# Substitutions in a nanobody against a transposase

A tyrosine on a loop of the Limosilactobacillus fermentum transposase lies where CDR1, CDR2 and CDR3, the binding loops of a designed nanobody, come together. The target sequence may be a single domain of this protein.

Target: RFHIVSMLTQAFNQVRVAVMKQFDPNTREYRALKNSWRLYLLKSTSLNYTKEYYDRHLRQKVTMAERVGIGLDLDPQLAAGYELLQGAMTAL

Starting nanobody: EVQLVESGGGLVQTGDSLRLSCAASGSISGLLLMAWFRQAPGKQRELVARVFYSGRTKYADFAKVRFTISRDTAKQTVYLQMSSLRPEDTAVYYCAVRDLLRTYWGQGTQVTVSS

The two are predicted to dock like this:
């Protein structure tokens, strides 16, 4: 049970870093995956969907949920990994 | 499973208005936004407008003045009010709904604007 979540967390982070490295370090895309990366590891039900804040790295107003969604949009394998991780965390 | 049903498209004349509707059926956990896209023949699908769960809206430049996106949360329905329609607005209009994991797409509704 803890092993599967830990394995999927590690796999997700490996994909996140691999995708991040495809972008120039001076881009919004790179920052979306590098900064605040721990948000991707929270249960999606723990994210705030209504409270907006200004994200300095993306230079736009977002909610926590939107911030995660922006990063997941950058790669289909990253989104798929997130879904697997979320499924494991919810089932346990 | 989420299913999207668009309606309201049709053939109209330049200067006319149309209201597109899209009803989402099924349970959506973690809704982020609802949106309208369009695709003209031979062109790429492009964003028209989106409304975030927080209420914030964003419009493509061509839509900012003439189109209004809105939603009815109780009915899980998103609308696109289009006014002052022009022949260049002719396209298939697609409804989209996004949660954290995926985007759900409707089958599209044809809007044709004649001169």
């Amino acid at each position: 049970r803890f092993h599967i979540v830990s394995m999927l967390t590690q796999a997700f982070n490996q994909v996140r870093v691999a995708v991040m490295k495809q972008f120039d370090p001076n881009t919004r895309e790179y920052r979306a995956l590098k900064n605040s990366w721990r948000l991707y590891l929270l249960k999606s039900t723990s994210l705030n969907y209504t409270k907006e804040y200004y994200d300095r790295h993306l230079r736009q107003k977002v909610t926590m949920a939107e911030r995660v969604g922006i990063g997941l949009d950058l790669d289909p394998q990253l989104a798929a990994g997130y879904e697997l991780l979320q499924g494991a965390m919810t089932a346990l | 499973e989420v299913q999207l049903v668009e309606s309201g498209g049709g053939l109209v004349q330049t200067g006319d208005s149309l209201r597109l509707s899209c009803a989402a059926s099924g349970s959506i956990s973690g809704l982020l936004l609802m949106a309208w896209f369009r695709q003209a023949p031979g062109k790429q699908r492009e964003l028209v407008a989106r409304v975030f769960y927080s209420g914030r809206t964003k419009y493509a430049d061509f839509a900012k003045v003439r189109f209004t996106i809105s939603r009815d949360t109780a009915k899980q329905t998103v609308y696109l009010q289009m006014s002052s329609l022009r022949p260049e607005d002719t396209a298939v209009y697609y409804c989209a709904v996004r949660d954290l994991l995926r985007t759900y797409w409707g089958q599209g509704t044809q809007v044709t604007v004649s001169s």

All structures here are predicted, and every effect on binding is computed from the modelled interface rather than measured. Residues are numbered sequentially along each chain, not by an antibody scheme. Each mutant is made from the working design, the best sequence so far, and compared with it.

## L to T at position 100

Problem: How does the nanobody fare with L to T at position 100, in CDR3?

Solution: The substitution is predicted to weaken binding. L100 rests against target Y49, A65, V68 and Y82, whereas the mutant cannot be placed reliably. Threonine is probably too small and polar for this largely hydrophobic patch.

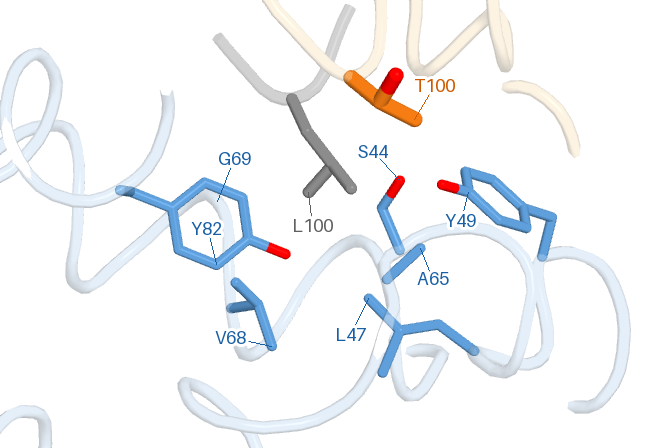
L (gray) to T (orange) at position 100, overlaid on the earlier pose, with target Y49, A65, V68 and Y82 in blue. In every panel, a dashed line is a polar contact in that particular model; only those that persist from model to model count as bonds in the text.

## L to N at position 101

Problem: What follows from L to N at position 101, also in CDR3?

Solution: The calculation disfavors it. L101 lies against target Y82 and E83, and with asparagine no dependable binding arrangement emerges. A short, polar amide likely covers the tyrosine ring less well.

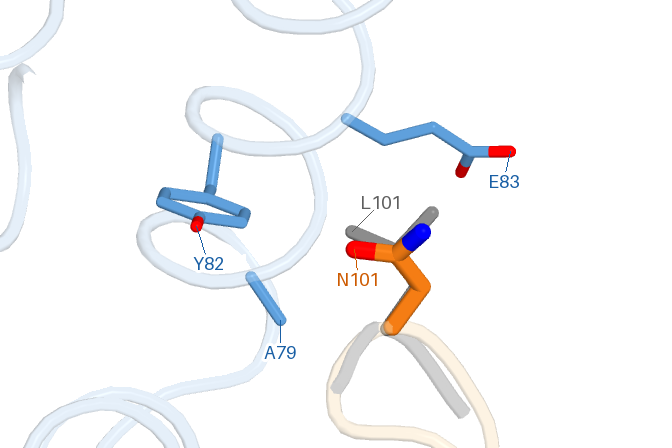
L to N at position 101, overlaid on the earlier pose beside target A79, Y82 and E83.

## R to K at position 56

Problem: What does R to K at position 56 do in CDR2?

Solution: Weaker binding is predicted. R56 forms salt bridges with target E52 and E66, while the lysine mutant's placement is uncertain. Charge alone seems insufficient, perhaps because arginine's broad guanidinium group spans these carboxylates better than an amine can.

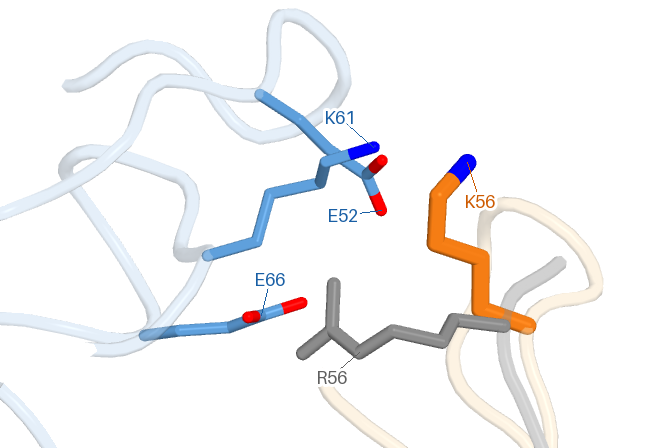
R to K at position 56, overlaid on the earlier pose near target E52, K61 and E66.

## L to I at position 100

Problem: How does L to I at position 100 compare with the working design?

Solution: It is favored by the calculation and carried forward. I100 keeps leucine's contacts with target V68 and Y82 but trades Y49 and A65 for S44. Isoleucine is similarly hydrophobic and branches closer to the backbone, so the gain probably comes from shape.

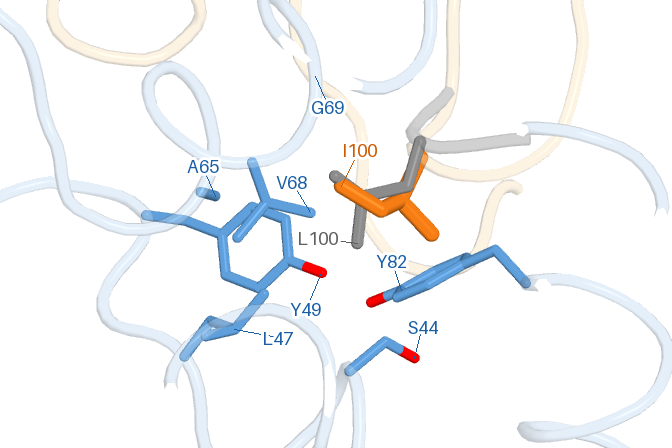
L to I at position 100, among target S44, Y49, A65, V68 and Y82.

## L to F at position 101

Problem: With I100 in place, what is the effect of L to F at position 101?

Solution: The substitution is predicted to strengthen binding and joins the working design. F101 meets target Y82 and E83, as leucine does, and also reaches Q86. Its flat ring plausibly covers more of this helix face.

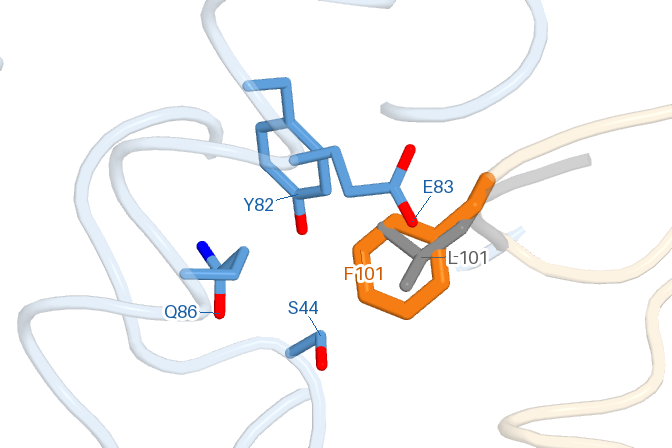
L to F at position 101, beside target Y82, E83 and Q86.

## T to I at position 57

Problem: What happens with T to I at position 57, in CDR2?

Solution: The calculation strongly disfavors this mutant. T57 has no consistent contact with the target, yet isoleucine leaves the complex without a reliable model. The contacts do not explain this, though an effect on loop shape is possible.

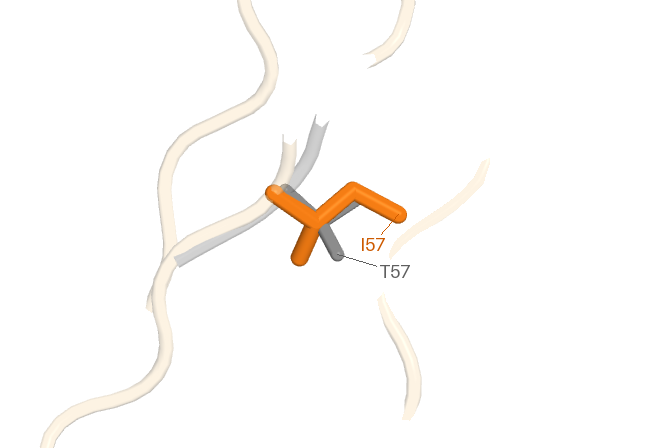
T to I at position 57, overlaid on the earlier pose, with no target residue close enough to draw.

## F to W at position 101

Problem: How does CDR3 respond to F to W at position 101?

Solution: Predicted binding weakens sharply. F101 fits along target Y82, E83 and Q86, but the tryptophan mutant finds no convincing fit. Its larger ring system may exceed the room available.

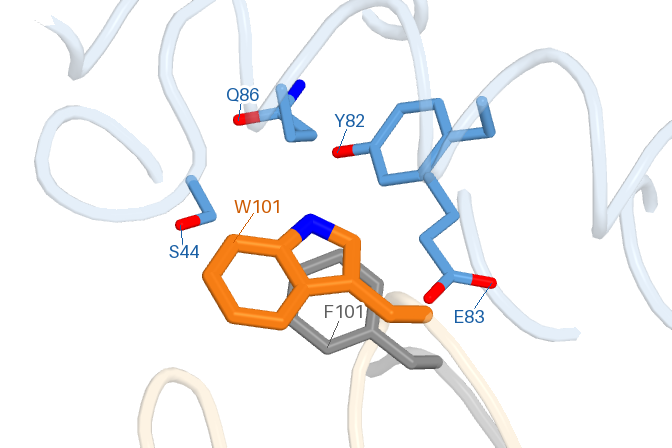
F to W at position 101, near target Y82, E83 and Q86.

## L to F at position 31

Problem: What comes of L to F at position 31, in CDR1?

Solution: It is heavily disfavored by the calculation. L31 only grazes target Y49, and F31 makes no lasting contact. So small a change in contacts does not account for so large a loss.

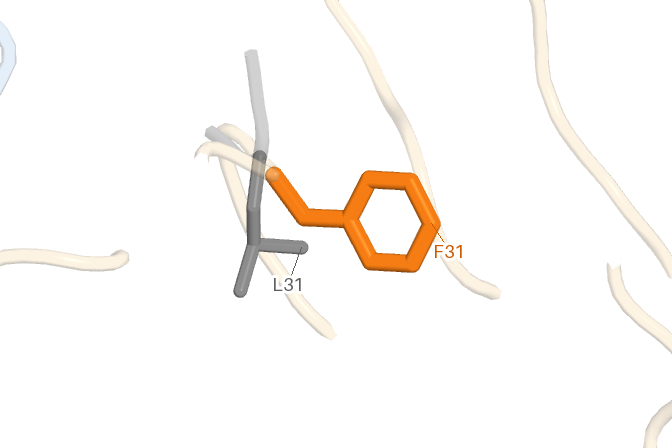
L to F at position 31, with no target residue within drawing range.

## F to E at position 52

Problem: Does F to E at position 52, in CDR2, help or hurt?

Solution: It is predicted to weaken binding greatly. F52 leans against target E66, whereas the new glutamate puts negative charge close to the target's E52 and E66. Repulsion probably adds to the cost of losing the ring.

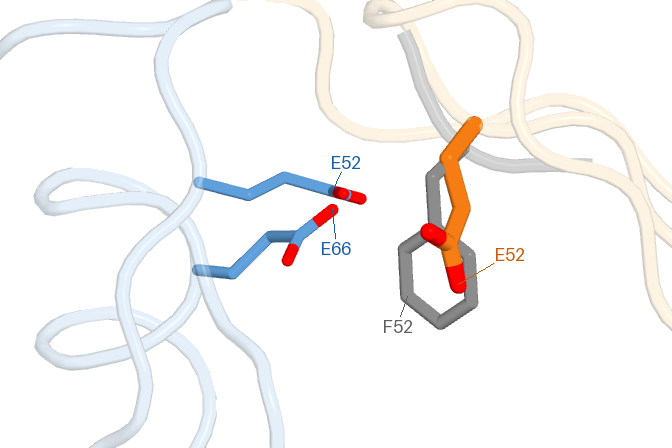
F to E at binder position 52, facing target E52 and E66.

## L to Q at position 32

Problem: How does the design fare with L to Q at position 32, in CDR1?

Solution: This mutant is strongly disfavored by the calculation. L32 nestles against target Y49 and A65, and with glutamine the nanobody's position becomes doubtful. A polar amide is likely a poor partner for an aromatic ring and a methyl group.

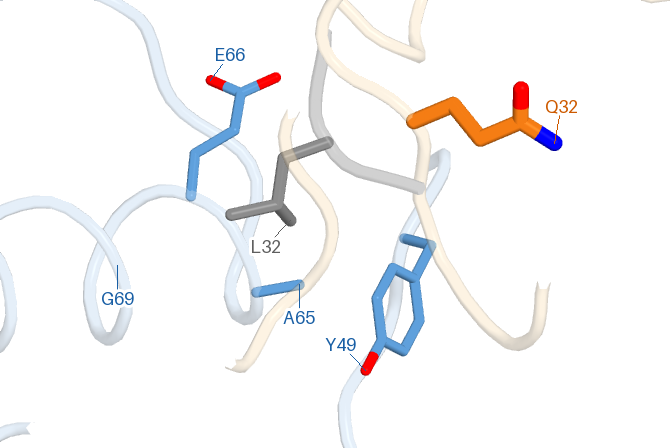
L to Q at position 32, overlaid on the earlier pose by target Y49, A65 and E66.

## R to H at position 56

Problem: What is the effect of R to H at position 56?

Solution: Much weaker binding is predicted. In the working design, R56 bridges target E52 and E66, touches K61 and hydrogen-bonds to its backbone. The mutant yields no trustworthy complex, presumably because histidine is shorter and mostly uncharged.

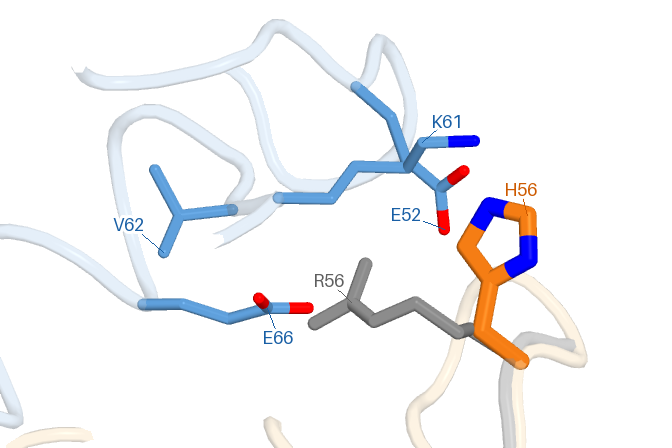
R to H at position 56, overlaid on the earlier pose near target E52, K61 and E66.

## S to E at position 54

Problem: What does S to E at position 54 do in CDR2?

Solution: The calculation disfavors it by a wide margin. S54 sits against target T50 and E52, hydrogen-bonding to the latter, while the mutant has no settled placement. Glutamate likely brings both crowding and repulsion to this acidic spot.

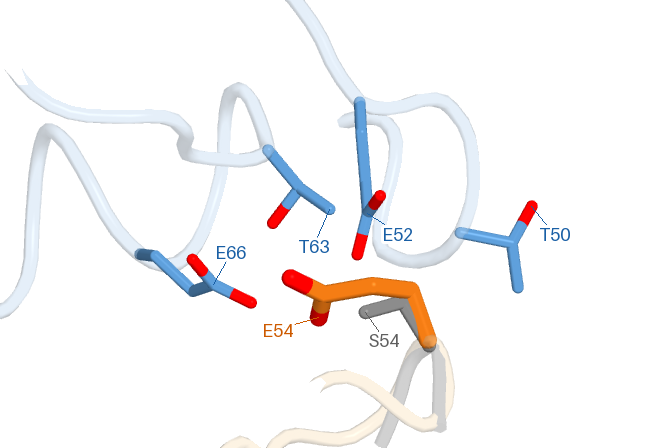
S to E at position 54, overlaid on the earlier pose beside target T50, E52 and E66.

## R to Y at position 56

Problem: How does R to Y at position 56 turn out?

Solution: Binding is predicted to weaken greatly. Arginine's links to target E52, E66 and K61 give way to an uncertain complex. Tyrosine is long and can donate a hydrogen bond, but lacks the positive charge these glutamates appear to need.

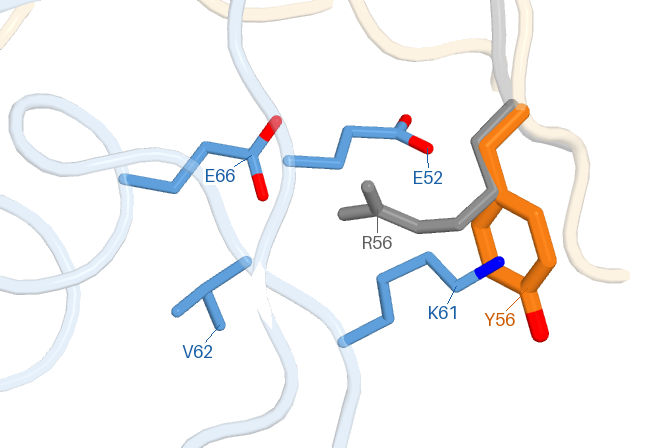
R to Y at position 56, overlaid on the earlier pose near target E52, K61 and E66.

## L to F at position 33

Problem: What follows from L to F at position 33, in CDR1?

Solution: The calculation favors it, and F33 joins I100 and F101 in the working design. Neither side chain at position 33 touches the target consistently, so direct contacts offer no explanation. The ring might support the binding loops from within the nanobody.

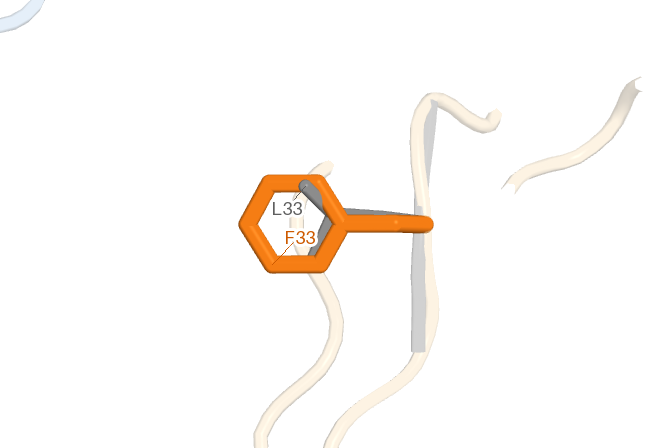
L to F at position 33, with no target residue near enough to show.

## R to H at position 56, with F33

Problem: With F33 now in the binder, how does R to H at position 56 fare?

Solution: Again it is strongly disfavored by the calculation. H56 merely brushes target E52, and the salt bridges to E52 and E66 vanish. Binder S54 also loses its packing and hydrogen bond with target E52, and binder R98 its hydrogen bond to the target's G69 backbone. This suggests that R56 helps seat the wider interface.

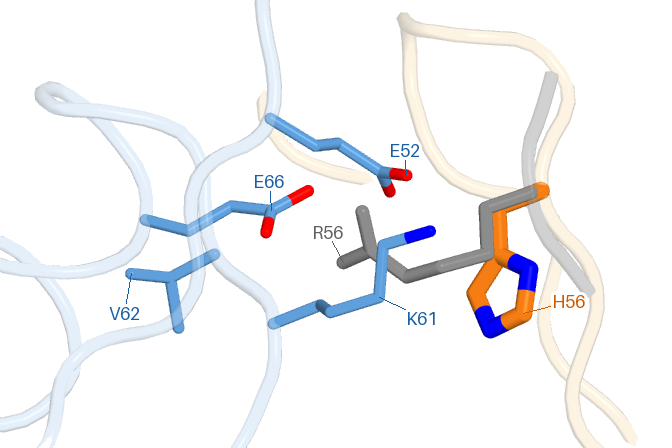
R to H at position 56, beside target E52, K61 and E66.

## L to Y at position 32

Problem: What happens with L to Y at position 32?

Solution: A large loss of binding is predicted. L32 now tucks against target Y49, A65 and E66, and the tyrosine mutant cannot be positioned with confidence. Together with the glutamine result, this suggests a space suited to a medium-sized nonpolar side chain.

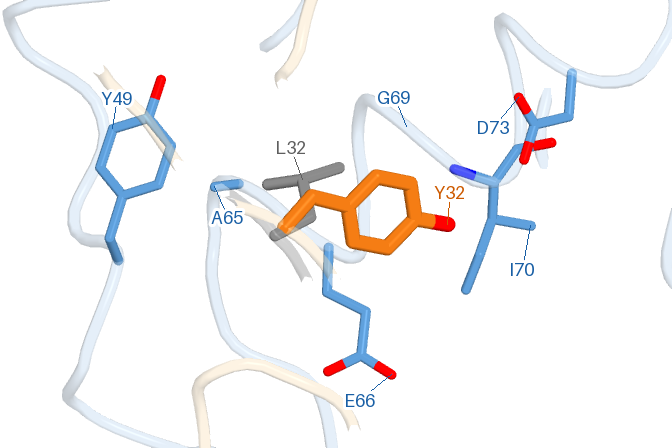
L to Y at position 32, among target Y49, A65, E66 and G69.

## I to N at position 100

Problem: Does I to N at position 100 help or hurt?

Solution: The calculation heavily disfavors it. I100 fits against target S44, V68 and Y82, while asparagine gives no credible arrangement. As with threonine, a small polar group probably cannot replace hydrophobic packing here.

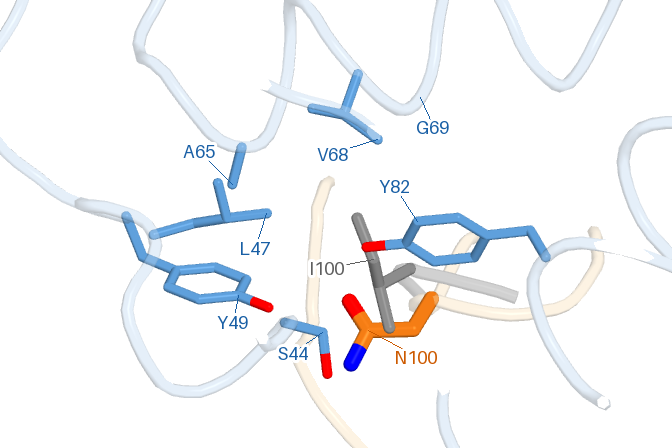
I to N at position 100, overlaid on the earlier pose by target S44, V68 and Y82.

## S to H at position 54

Problem: How does S to H at position 54 compare with the working design?

Solution: It is predicted to weaken binding substantially. H54 keeps serine's contacts with target T50 and E52, including the hydrogen bond, and adds packing with T63 and a hydrogen bond to E66. These contacts do not explain the loss. Fitting and burying the larger polar ring may cost more than it returns.

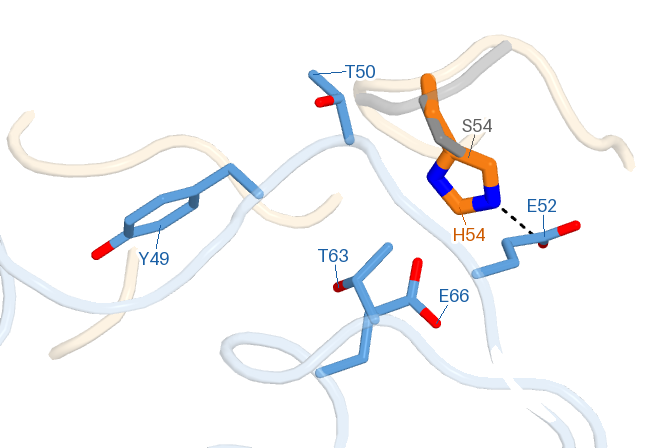
S to H at position 54, near target T50, E52, T63 and E66.

## R to D at position 98

Problem: What does R to D at position 98 do in CDR3?

Solution: The substitution is strongly disfavored by the calculation. R98 forms a salt bridge with target D73 and a hydrogen bond to the backbone of target G69. Aspartate loses both and places negative charge near D73, likely turning attraction into repulsion.

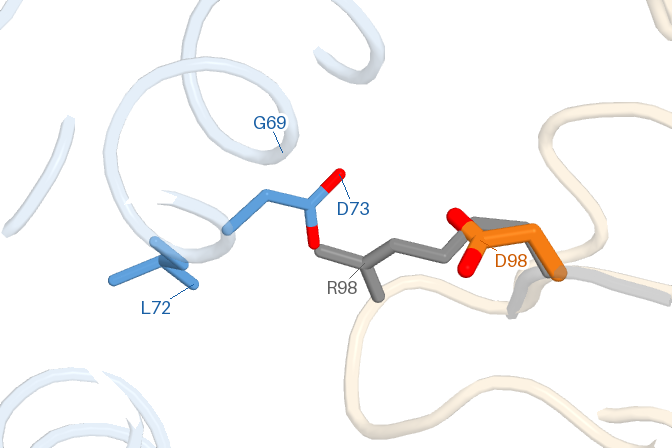
R to D at position 98, facing target G69, L72 and D73.

## The resulting design

The best design combines L to I at position 100, L to F at position 101 and L to F at position 33. The calculation favors it far above the starting nanobody, and its interface is modelled with confidence.

Final nanobody: EVQLVESGGGLVQTGDSLRLSCAASGSISGLLFMAWFRQAPGKQRELVARVFYSGRTKYADFAKVRFTISRDTAKQTVYLQMSSLRPEDTAVYYCAVRDIFRTYWGQGTQVTVSS

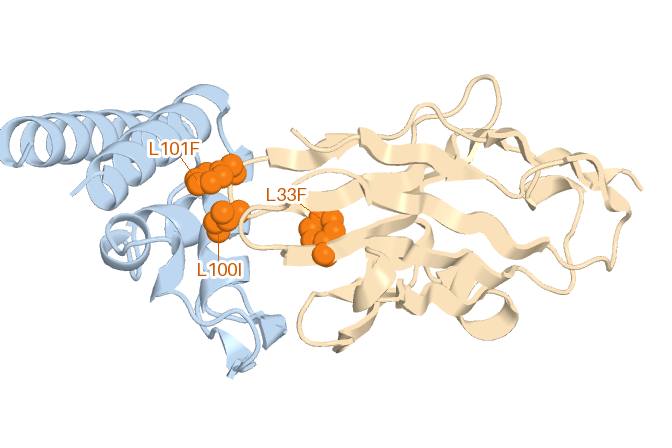
The whole final complex, with the target pale blue, the binder pale orange and the substituted side chains as orange spheres.

## What this target wants from a binder

The predictions favor hydrophobic side chains of particular shapes: isoleucine at binder position 100 against target S44, V68 and Y82, phenylalanine at 101 along target Y82, E83 and Q86, and leucine at 32 against target Y49, A65 and E66. Phenylalanine at 33 is also favored, apparently indirectly.

Opposite the acidic residues, they favor arginine at 56 for target E52 and E66, arginine at 98 for target D73, a small serine at 54 hydrogen-bonded to target E52, and phenylalanine at 52 against target E66. In the final model, binder Y53 also rests on target Y49 and T50, and binder R102 forms a salt bridge with target E83, though neither position is varied.

The predictions argue against negative charge at binder positions 52, 54 and 98, polar replacements at 32, 100 and 101, and lysine, histidine or tyrosine at 56. Extra bulk is disfavored as tyrosine at 32, histidine at 54 or tryptophan at 101. Even positions with little or no target contact call for care, since phenylalanine at 31 and isoleucine at 57 are each predicted to weaken binding greatly.